The target is a RING-type domain-containing protein from Rotaria, possibly a single domain of it.

Target sequence: MDLSNPTVRSYYIEFLRCAACSQNFEYENPLYHPITLPKCGHTMCKQCINIMGGQKECPQDQVSFENTPIDQLPTNYPLLMMIYRSSEVNI

Starting binder, a nanobody, numbered sequentially like the target: QVQLQESGGGLVEAGGSLRLSCLGSGLFSSIRLVGWFRQAPGKEREFVASIFTATGYTNYADSVKGRFTISRDNAKNTVYLQMSSLKPEDTAVYYCAGFLRGEGYVWGQGTQVTVSS

Structure prediction before any mutation:
Amino acid sequence: MDLSNPTVRSYYIEFLRCAACSQNFEYENPLYHPITLPKCGHTMCKQCINIMGGQKECPQDQVSFENTPIDQLPTNYPLLMMIYRSSEVNI
Amino acid sequence: QVQLQESGGGLVEAGGSLRLSCLGSGLFSSIRLVGWFRQAPGKEREFVASIFTATGYTNYADSVKGRFTISRDNAKNTVYLQMSSLKPEDTAVYYCAGFLRGEGYVWGQGTQVTVSS
């Protein structure tokens, strides 16, 4: 992956952002960890799930996750580790 | 700092329509979720609708789906709530709130909506 290429860097940066608020996931605060939504696999930060109101649906495809308690929604650990390693790359 | 100001409330007959506005000032671009809440006398404040301002994704309480529409105009730092087919049970003070990471909700002062039969 060539992060010096602006097109490639744009795809990488979008992967690091919440599907609902478009803000970056953050390693240090668990409320901003990437959460994998069941069935569709899109990712939201935990805080956006807490505050979104209304029915719990994926913002990108509207697949419901209403019946899954938030503490049972899986953290996307591969993405979280990528975020951690990105923040440790000091270039 | 972010300040929110609601407008557009008033008295309306059942079946009528109103449009509420929420004008943001200050660091409003940092607000990525704006919601409308309402509180009737003697009741707890309840969620009405929300919009994620960057993506445009909207959510609605079941009680207002199909009757209310939340929308945004990011160039004007404004979020709207278009209310249609109003019922007496929609009578409440309506509050605009924005969510800011690290701060939580920032609230406006509220605007009264009264629906007469």

All structures and binding outcomes here are predictions from computer models, not measurements.

Q: Are R32H and R101S together positive, negative or null for the binder's affinity?

A: Strongly negative, by prediction. In the starting design, R32 in CDR1 hydrogen-bonds to the target's C21 backbone and lies against its Q23. R101 in CDR3 engages the target's Q23, N24 and Y32 and forms a salt bridge with its E26. The mutant cannot be placed reliably. Serine lacks arginine's reach and charge, but the blame cannot be divided between the two mutations. The starting design remains the incumbent, the best so far.

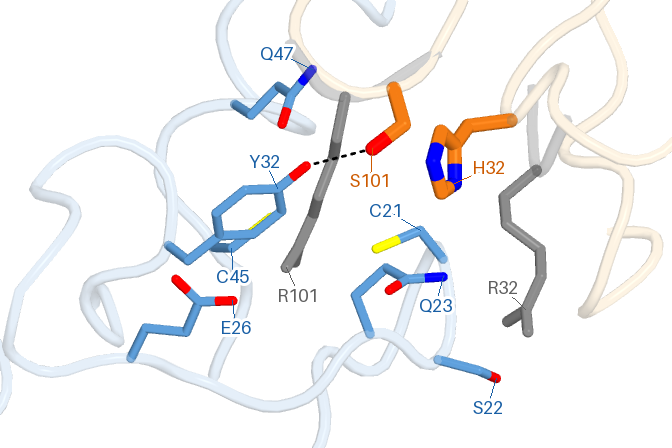
R32H and R101S near the target's C21, Q23, E26 and Y32, with old side chains gray, new ones orange and target residues blue. Each close-up shows one of several predicted models, with close polar atoms joined by dashes; a bond that most other predictions lack is treated as absent in the text.

Q: Is the mutant with F52L and Y105R a stronger binder?

A: No, it is predicted to be far weaker. The binder's F52, in CDR2, rests against the target's A20, C21, C48 and M52, while Y105 in CDR3 only grazes the target's I51. No dependable bound structure emerges. Leucine may cover that largely nonpolar patch less well than a ring, though the new charge at 105 could also be responsible.

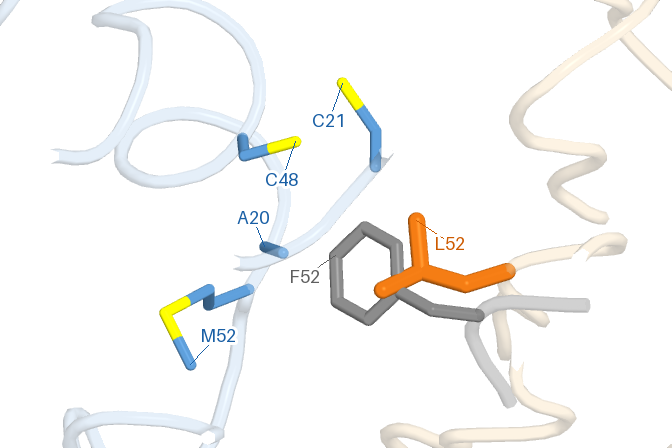
F52L with the target's A20, C21, C48 and M52.

Q: Does R101I make this binder stickier to the target?

A: No, less sticky in the model. Isoleucine only brushes the target's Q23 and Y32, giving up arginine's hydrogen bonds and its salt bridge to the target's E26. The binder's R32 also shifts from the target's C21 and Q23 to its Y32, and the binder's Y57 loses a hydrogen bond to the target's E57. This polar loop seems to favor a long, positive side chain.

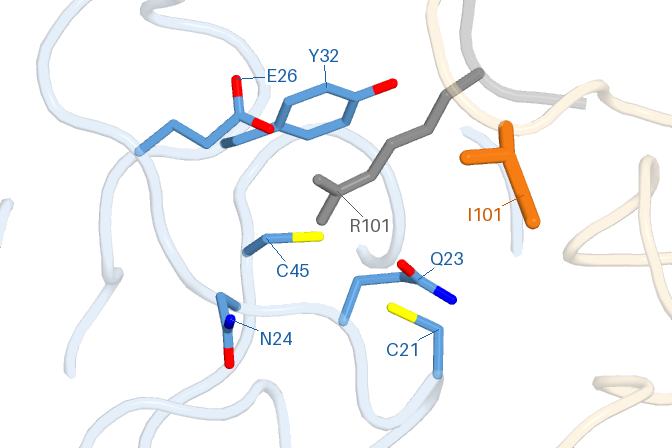
R101I with the target's Q23, N24, E26 and Y32.

Q: How does N59Y combined with R101I rate for affinity?

A: Negative, most likely, on the computed result. The binder's N59, in CDR2, hydrogen-bonds to the backbone of the target's G53 and Q55. Tyrosine instead leans on the target's M52 and bonds to its E57 backbone. I101 touches the target's Y32 but makes no salt bridge. R101I already fares worse alone, so the pair shows only that N59Y does not rescue it.

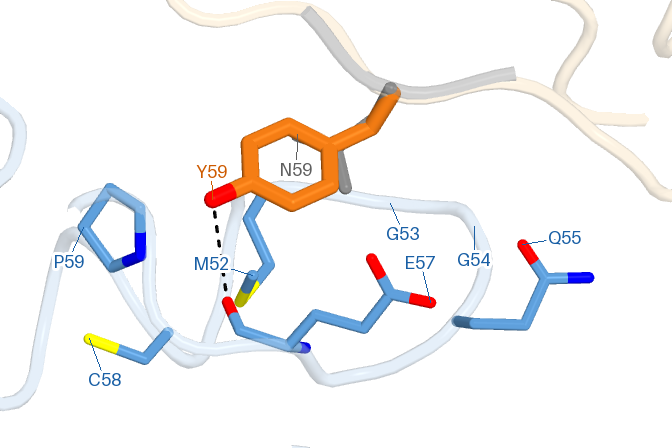
N59Y with the target's M52, G53, Q55 and E57.

Q: Is the F99G mutant a stronger binder?

A: No, it is expected to bind much more weakly. The binder's F99, in CDR3, lies against Q47 and I51 on the target's helix. With glycine, the model finds no convincing way to dock the binder. Losing the ring probably leaves a gap over the helix and may loosen CDR3 as well.

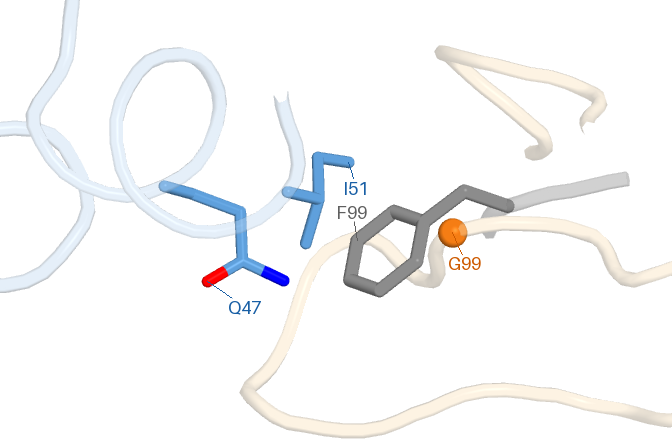
F99G with the target's Q47 and I51.

Q: Does N59M make the binder stickier?

A: No, it is predicted to be less sticky. The binder's N59 nestles against the target's G53 and G54 and hydrogen-bonds to that loop's backbone. The mutant's placement is uncertain, so its contacts cannot be read. Glycines leave their backbone exposed, which plausibly suits a small amide better than a longer, nonpolar methionine.

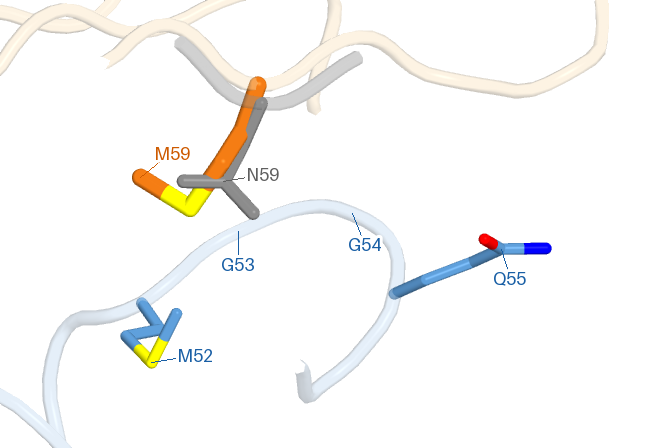
N59M with the target's M52, G53, G54 and Q55.

Q: Are F99P and R101L together positive, negative or null?

A: Strongly negative for predicted affinity. The pair removes both the ring that covers the target's Q47 and I51 and the charge that meets its E26, and no trustworthy complex results. Proline may also distort CDR3. Other mutations at either position hurt on their own, so both may contribute here.

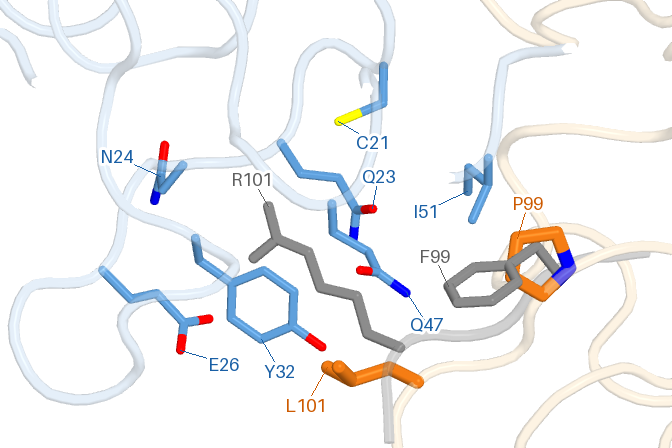
F99P and R101L laid onto the earlier design's pose, near the target's E26, Y32, Q47 and I51.

Q: Is the mutant carrying Y57I and R101M a stronger binder?

A: No, it is modelled as weaker. In CDR2, isoleucine keeps Y57's contact with the target's P59 but loses its hydrogen bond to the target's E57. M101 bonds to the target's Y32 through its own backbone, with no salt bridge. The binder's R32 moves toward the target's Y32 and I51, and its F99 leaves the target's Q47. Lost polar contacts are a plausible cost, though neither mutation is isolated.

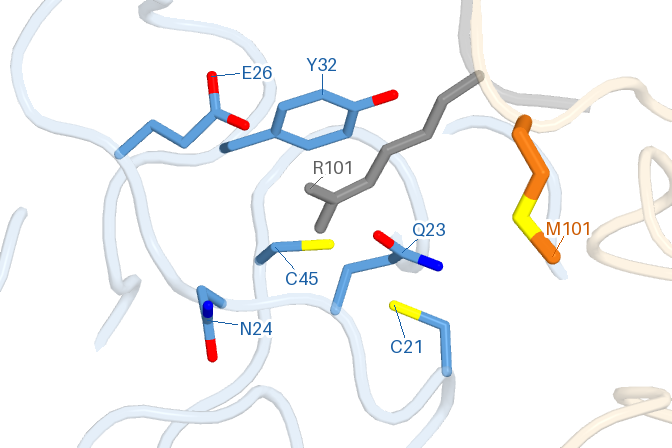
R101M with the target's Q23, N24, E26 and Y32.

Q: Does R32H alone make the binder stickier?

A: Yes, stickier by prediction, and this mutant becomes the incumbent. Histidine still rests on the target's Q23 but drops the hydrogen bond to its C21 backbone, and the binder's R101 loses its hydrogen bond to the target's Q23. These contacts do not explain the gain. The result does suggest that R101S was the main liability in the first mutant.

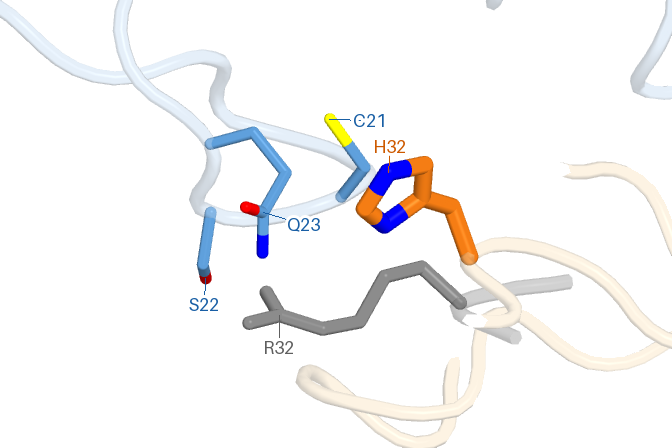
R32H with the target's C21, S22 and Q23.

Q: How does L33Q rate for affinity?

A: Strongly negative, the model suggests. The binder's L33, in CDR1, sits against I51 on the target's helix, a nonpolar pairing. With glutamine, the bound arrangement is no longer well defined. An amide pressed against isoleucine would probably give up water without finding a hydrogen-bond partner.

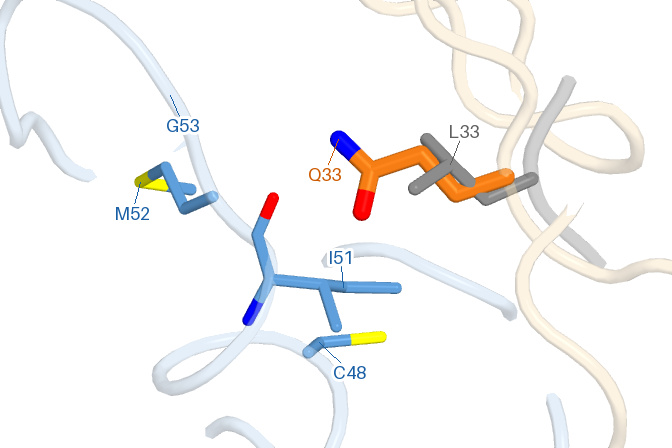
L33Q with the target's C48, I51 and M52.

Q: Is the mutant with R101L and Y105L a stronger binder?

A: No, its computed binding is far weaker. Leucine at 101 cannot reproduce arginine's salt bridge to the target's E26 or its side-chain bond to the target's N24 backbone. Leucine at 105 replaces a ring that only skims the target's I51. The model settles on no credible complex, and either mutation could be at fault.

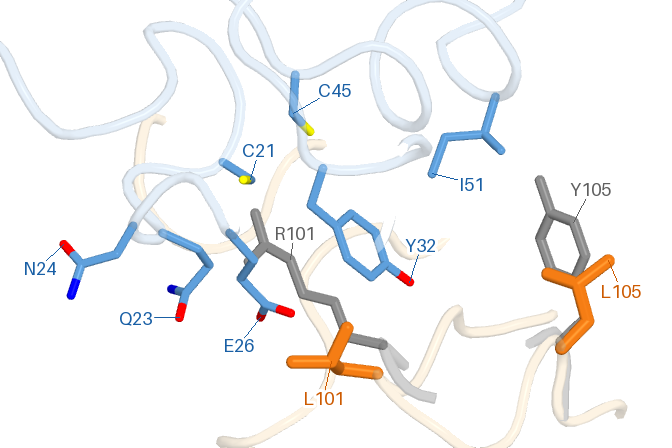
R101L and Y105L laid onto the earlier design's pose, near the target's N24, E26, Y32 and I51.

Q: Does F99Y make the binder stickier?

A: Yes, it is predicted to be stickier. Tyrosine keeps the ring against the target's Q47 and I51 and adds hydrogen bonds to the target's Y32 and Q47. The site seems to be a nonpolar surface with a polar rim, which a hydroxyl can reach without sacrificing the ring's fit. F99Y joins R32H in the incumbent.

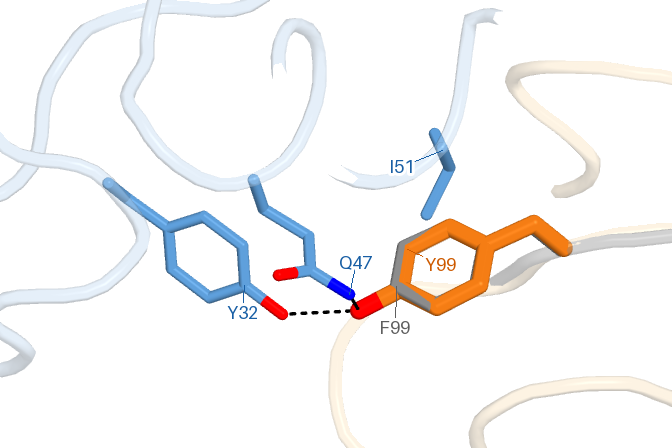
F99Y with the target's Y32, Q47 and I51.

Q: Are T55F and Y99F together positive, negative or null?

A: Strongly negative, as modelled. The binder's T55, in CDR2, sits against the target's A20 and hydrogen-bonds to its backbone. Phenylalanine is much bulkier and has no hydroxyl, and Y99F undoes the previous gain. The mutant cannot be docked with any certainty. Since earlier designs dock well with F99, T55F is the likelier cause of that.

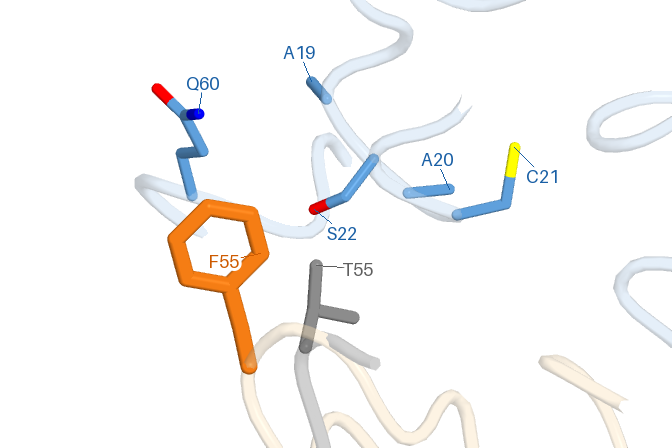
T55F with the target's A19, A20, C21 and S22.

Q: Is the T55E mutant a stronger binder?

A: No, it is predicted to be much weaker. Glutamate hydrogen-bonds to the target's S22 but loses threonine's snug contact and backbone bond with the target's A20. The binder's H32 gains contact with the target's C21, which does not compensate. Taken with T55F, this suggests that the spot suits a short, neutral, polar side chain.

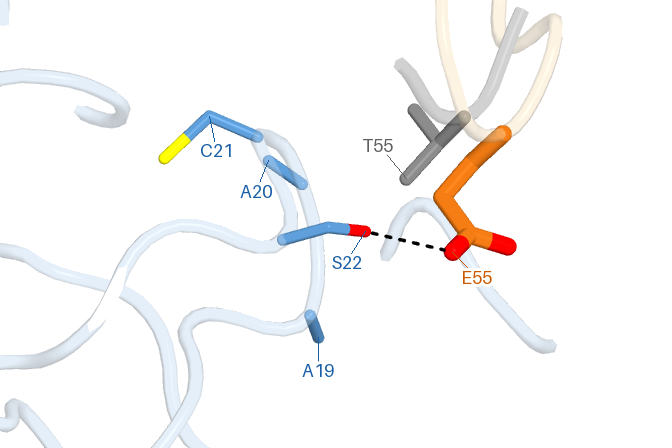
T55E with the target's A20, C21 and S22.

Q: Does Y105L alone make the binder stickier?

A: No, far less sticky in the prediction. Tyrosine only grazes the target's I51, and leucine makes no lasting contact. Elsewhere, the binder's S50 and N59 lose their hold on the target's M52, while N59 picks up the target's G54. So slight a direct contact hardly explains so large a drop; Y105 may instead support the shape of the binding face.

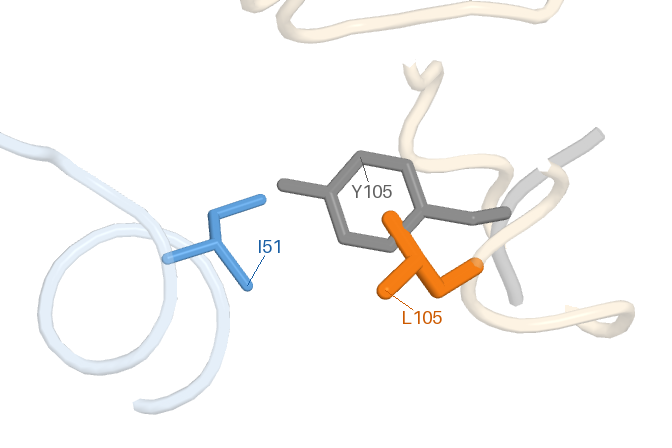
Y105L with the target's I51.

Q: How do L100R and G102R together rate for affinity?

A: Positive, most likely, according to the model. In CDR3, G102 only brushes the target's Y32, whereas R102 forms a salt bridge with the target's E26 and bonds to that Y32 through its own backbone. Position 100 has no lasting target contact before or after. The binder's Y57 gains contact with the target's M52, and its K65 loses a hydrogen bond to the target's Q55. The new salt bridge is a plausible explanation, but neither mutation is tested alone. Both enter the incumbent.

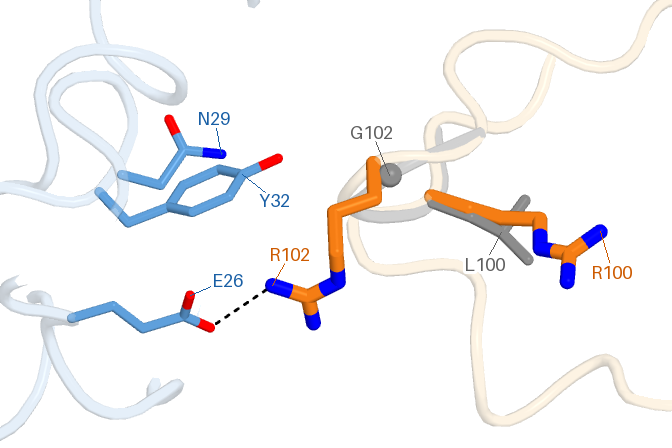
L100R and G102R with the target's E26, N29 and Y32.

Q: Is the Y99G mutant a stronger binder?

A: No, it is expected to be far weaker. Glycine removes the ring from the target's Q47 and I51, along with the hydrogen bonds to its Y32 and Q47, and no reliable complex remains. As with F99G, the ring appears essential, even with the new arginines nearby.

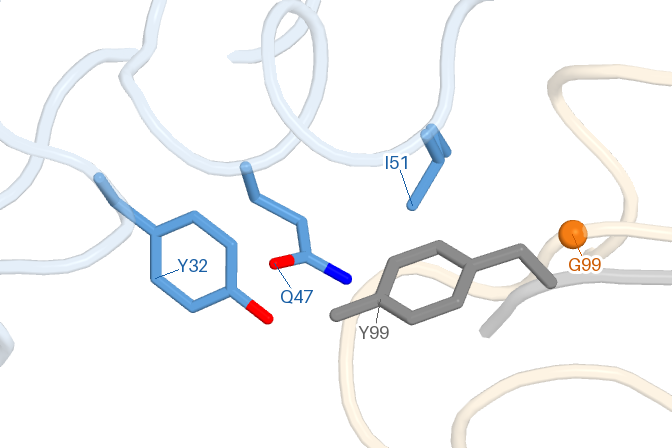
Y99G with the target's Y32, Q47 and I51.

Q: Do Y57F and R101Y make the binder stickier?

A: No, much less sticky by prediction. F57 stays against the target's M52 and P59 but cannot bond to its E57 backbone. Y101 still touches the target's Q23 and Y32, but trades the E26 salt bridge for a hydrogen bond and loses the bond to the target's N24 backbone. The binder's F52 and R102 gain contact with the target's I51 and Y32, respectively. Extra packing apparently cannot replace the lost polar interactions, though each mutation's share is unknown.

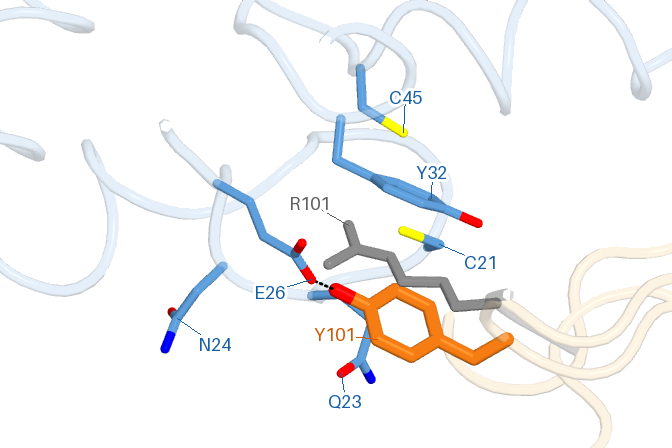
R101Y with the target's Q23, N24, E26 and Y32.

The best design overall carries R32H, F99Y, L100R and G102R. It has a confidently modelled interface and is predicted to bind far better than the starting nanobody.

Final sequence: QVQLQESGGGLVEAGGSLRLSCLGSGLFSSIHLVGWFRQAPGKEREFVASIFTATGYTNYADSVKGRFTISRDNAKNTVYLQMSSLKPEDTAVYYCAGYRRREGYVWGQGTQVTVSS

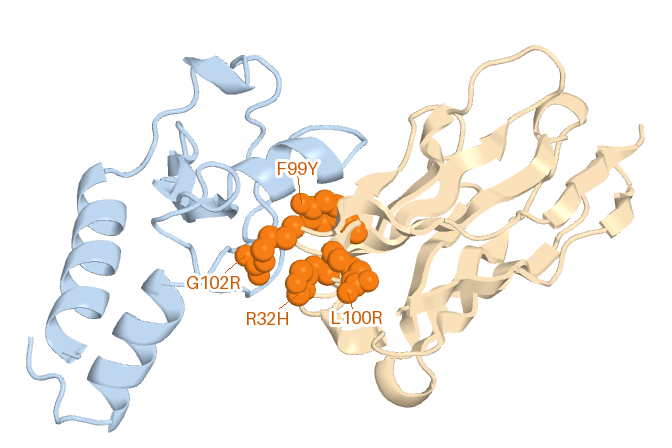
The whole final complex, with the target pale blue, the binder pale orange and the side chains that differ from the start as orange spheres.

Against this target, the predictions favor nonpolar cover over the helix and polar partners for the loops around it. On the helix, the binder's L33 meets the target's I51, and its F52 spans the target's A20, C21, C48 and M52. Binder position 99 needs a ring over the target's Q47 and I51, preferably tyrosine for its hydrogen bonds. Near the target's E26, positive charge is favored: keep R101, and add R102, which is tested only alongside R100.

Along the loops, the models favor the binder's small T55 at the target's A20, its N59 by the target's M52 and G53, and histidine over arginine at 32, beside the target's Q23. The binder's Y57 reaches the target's E57 backbone, though it is never changed alone. Its S50 and F47, also by the target's M52 and G53, are untested.

The predictions argue against glycine at binder position 99, uncharged replacements at 101, bulk or negative charge at 55, methionine at 59 and glutamine at 33. They also favor keeping Y105, although it scarcely meets the target.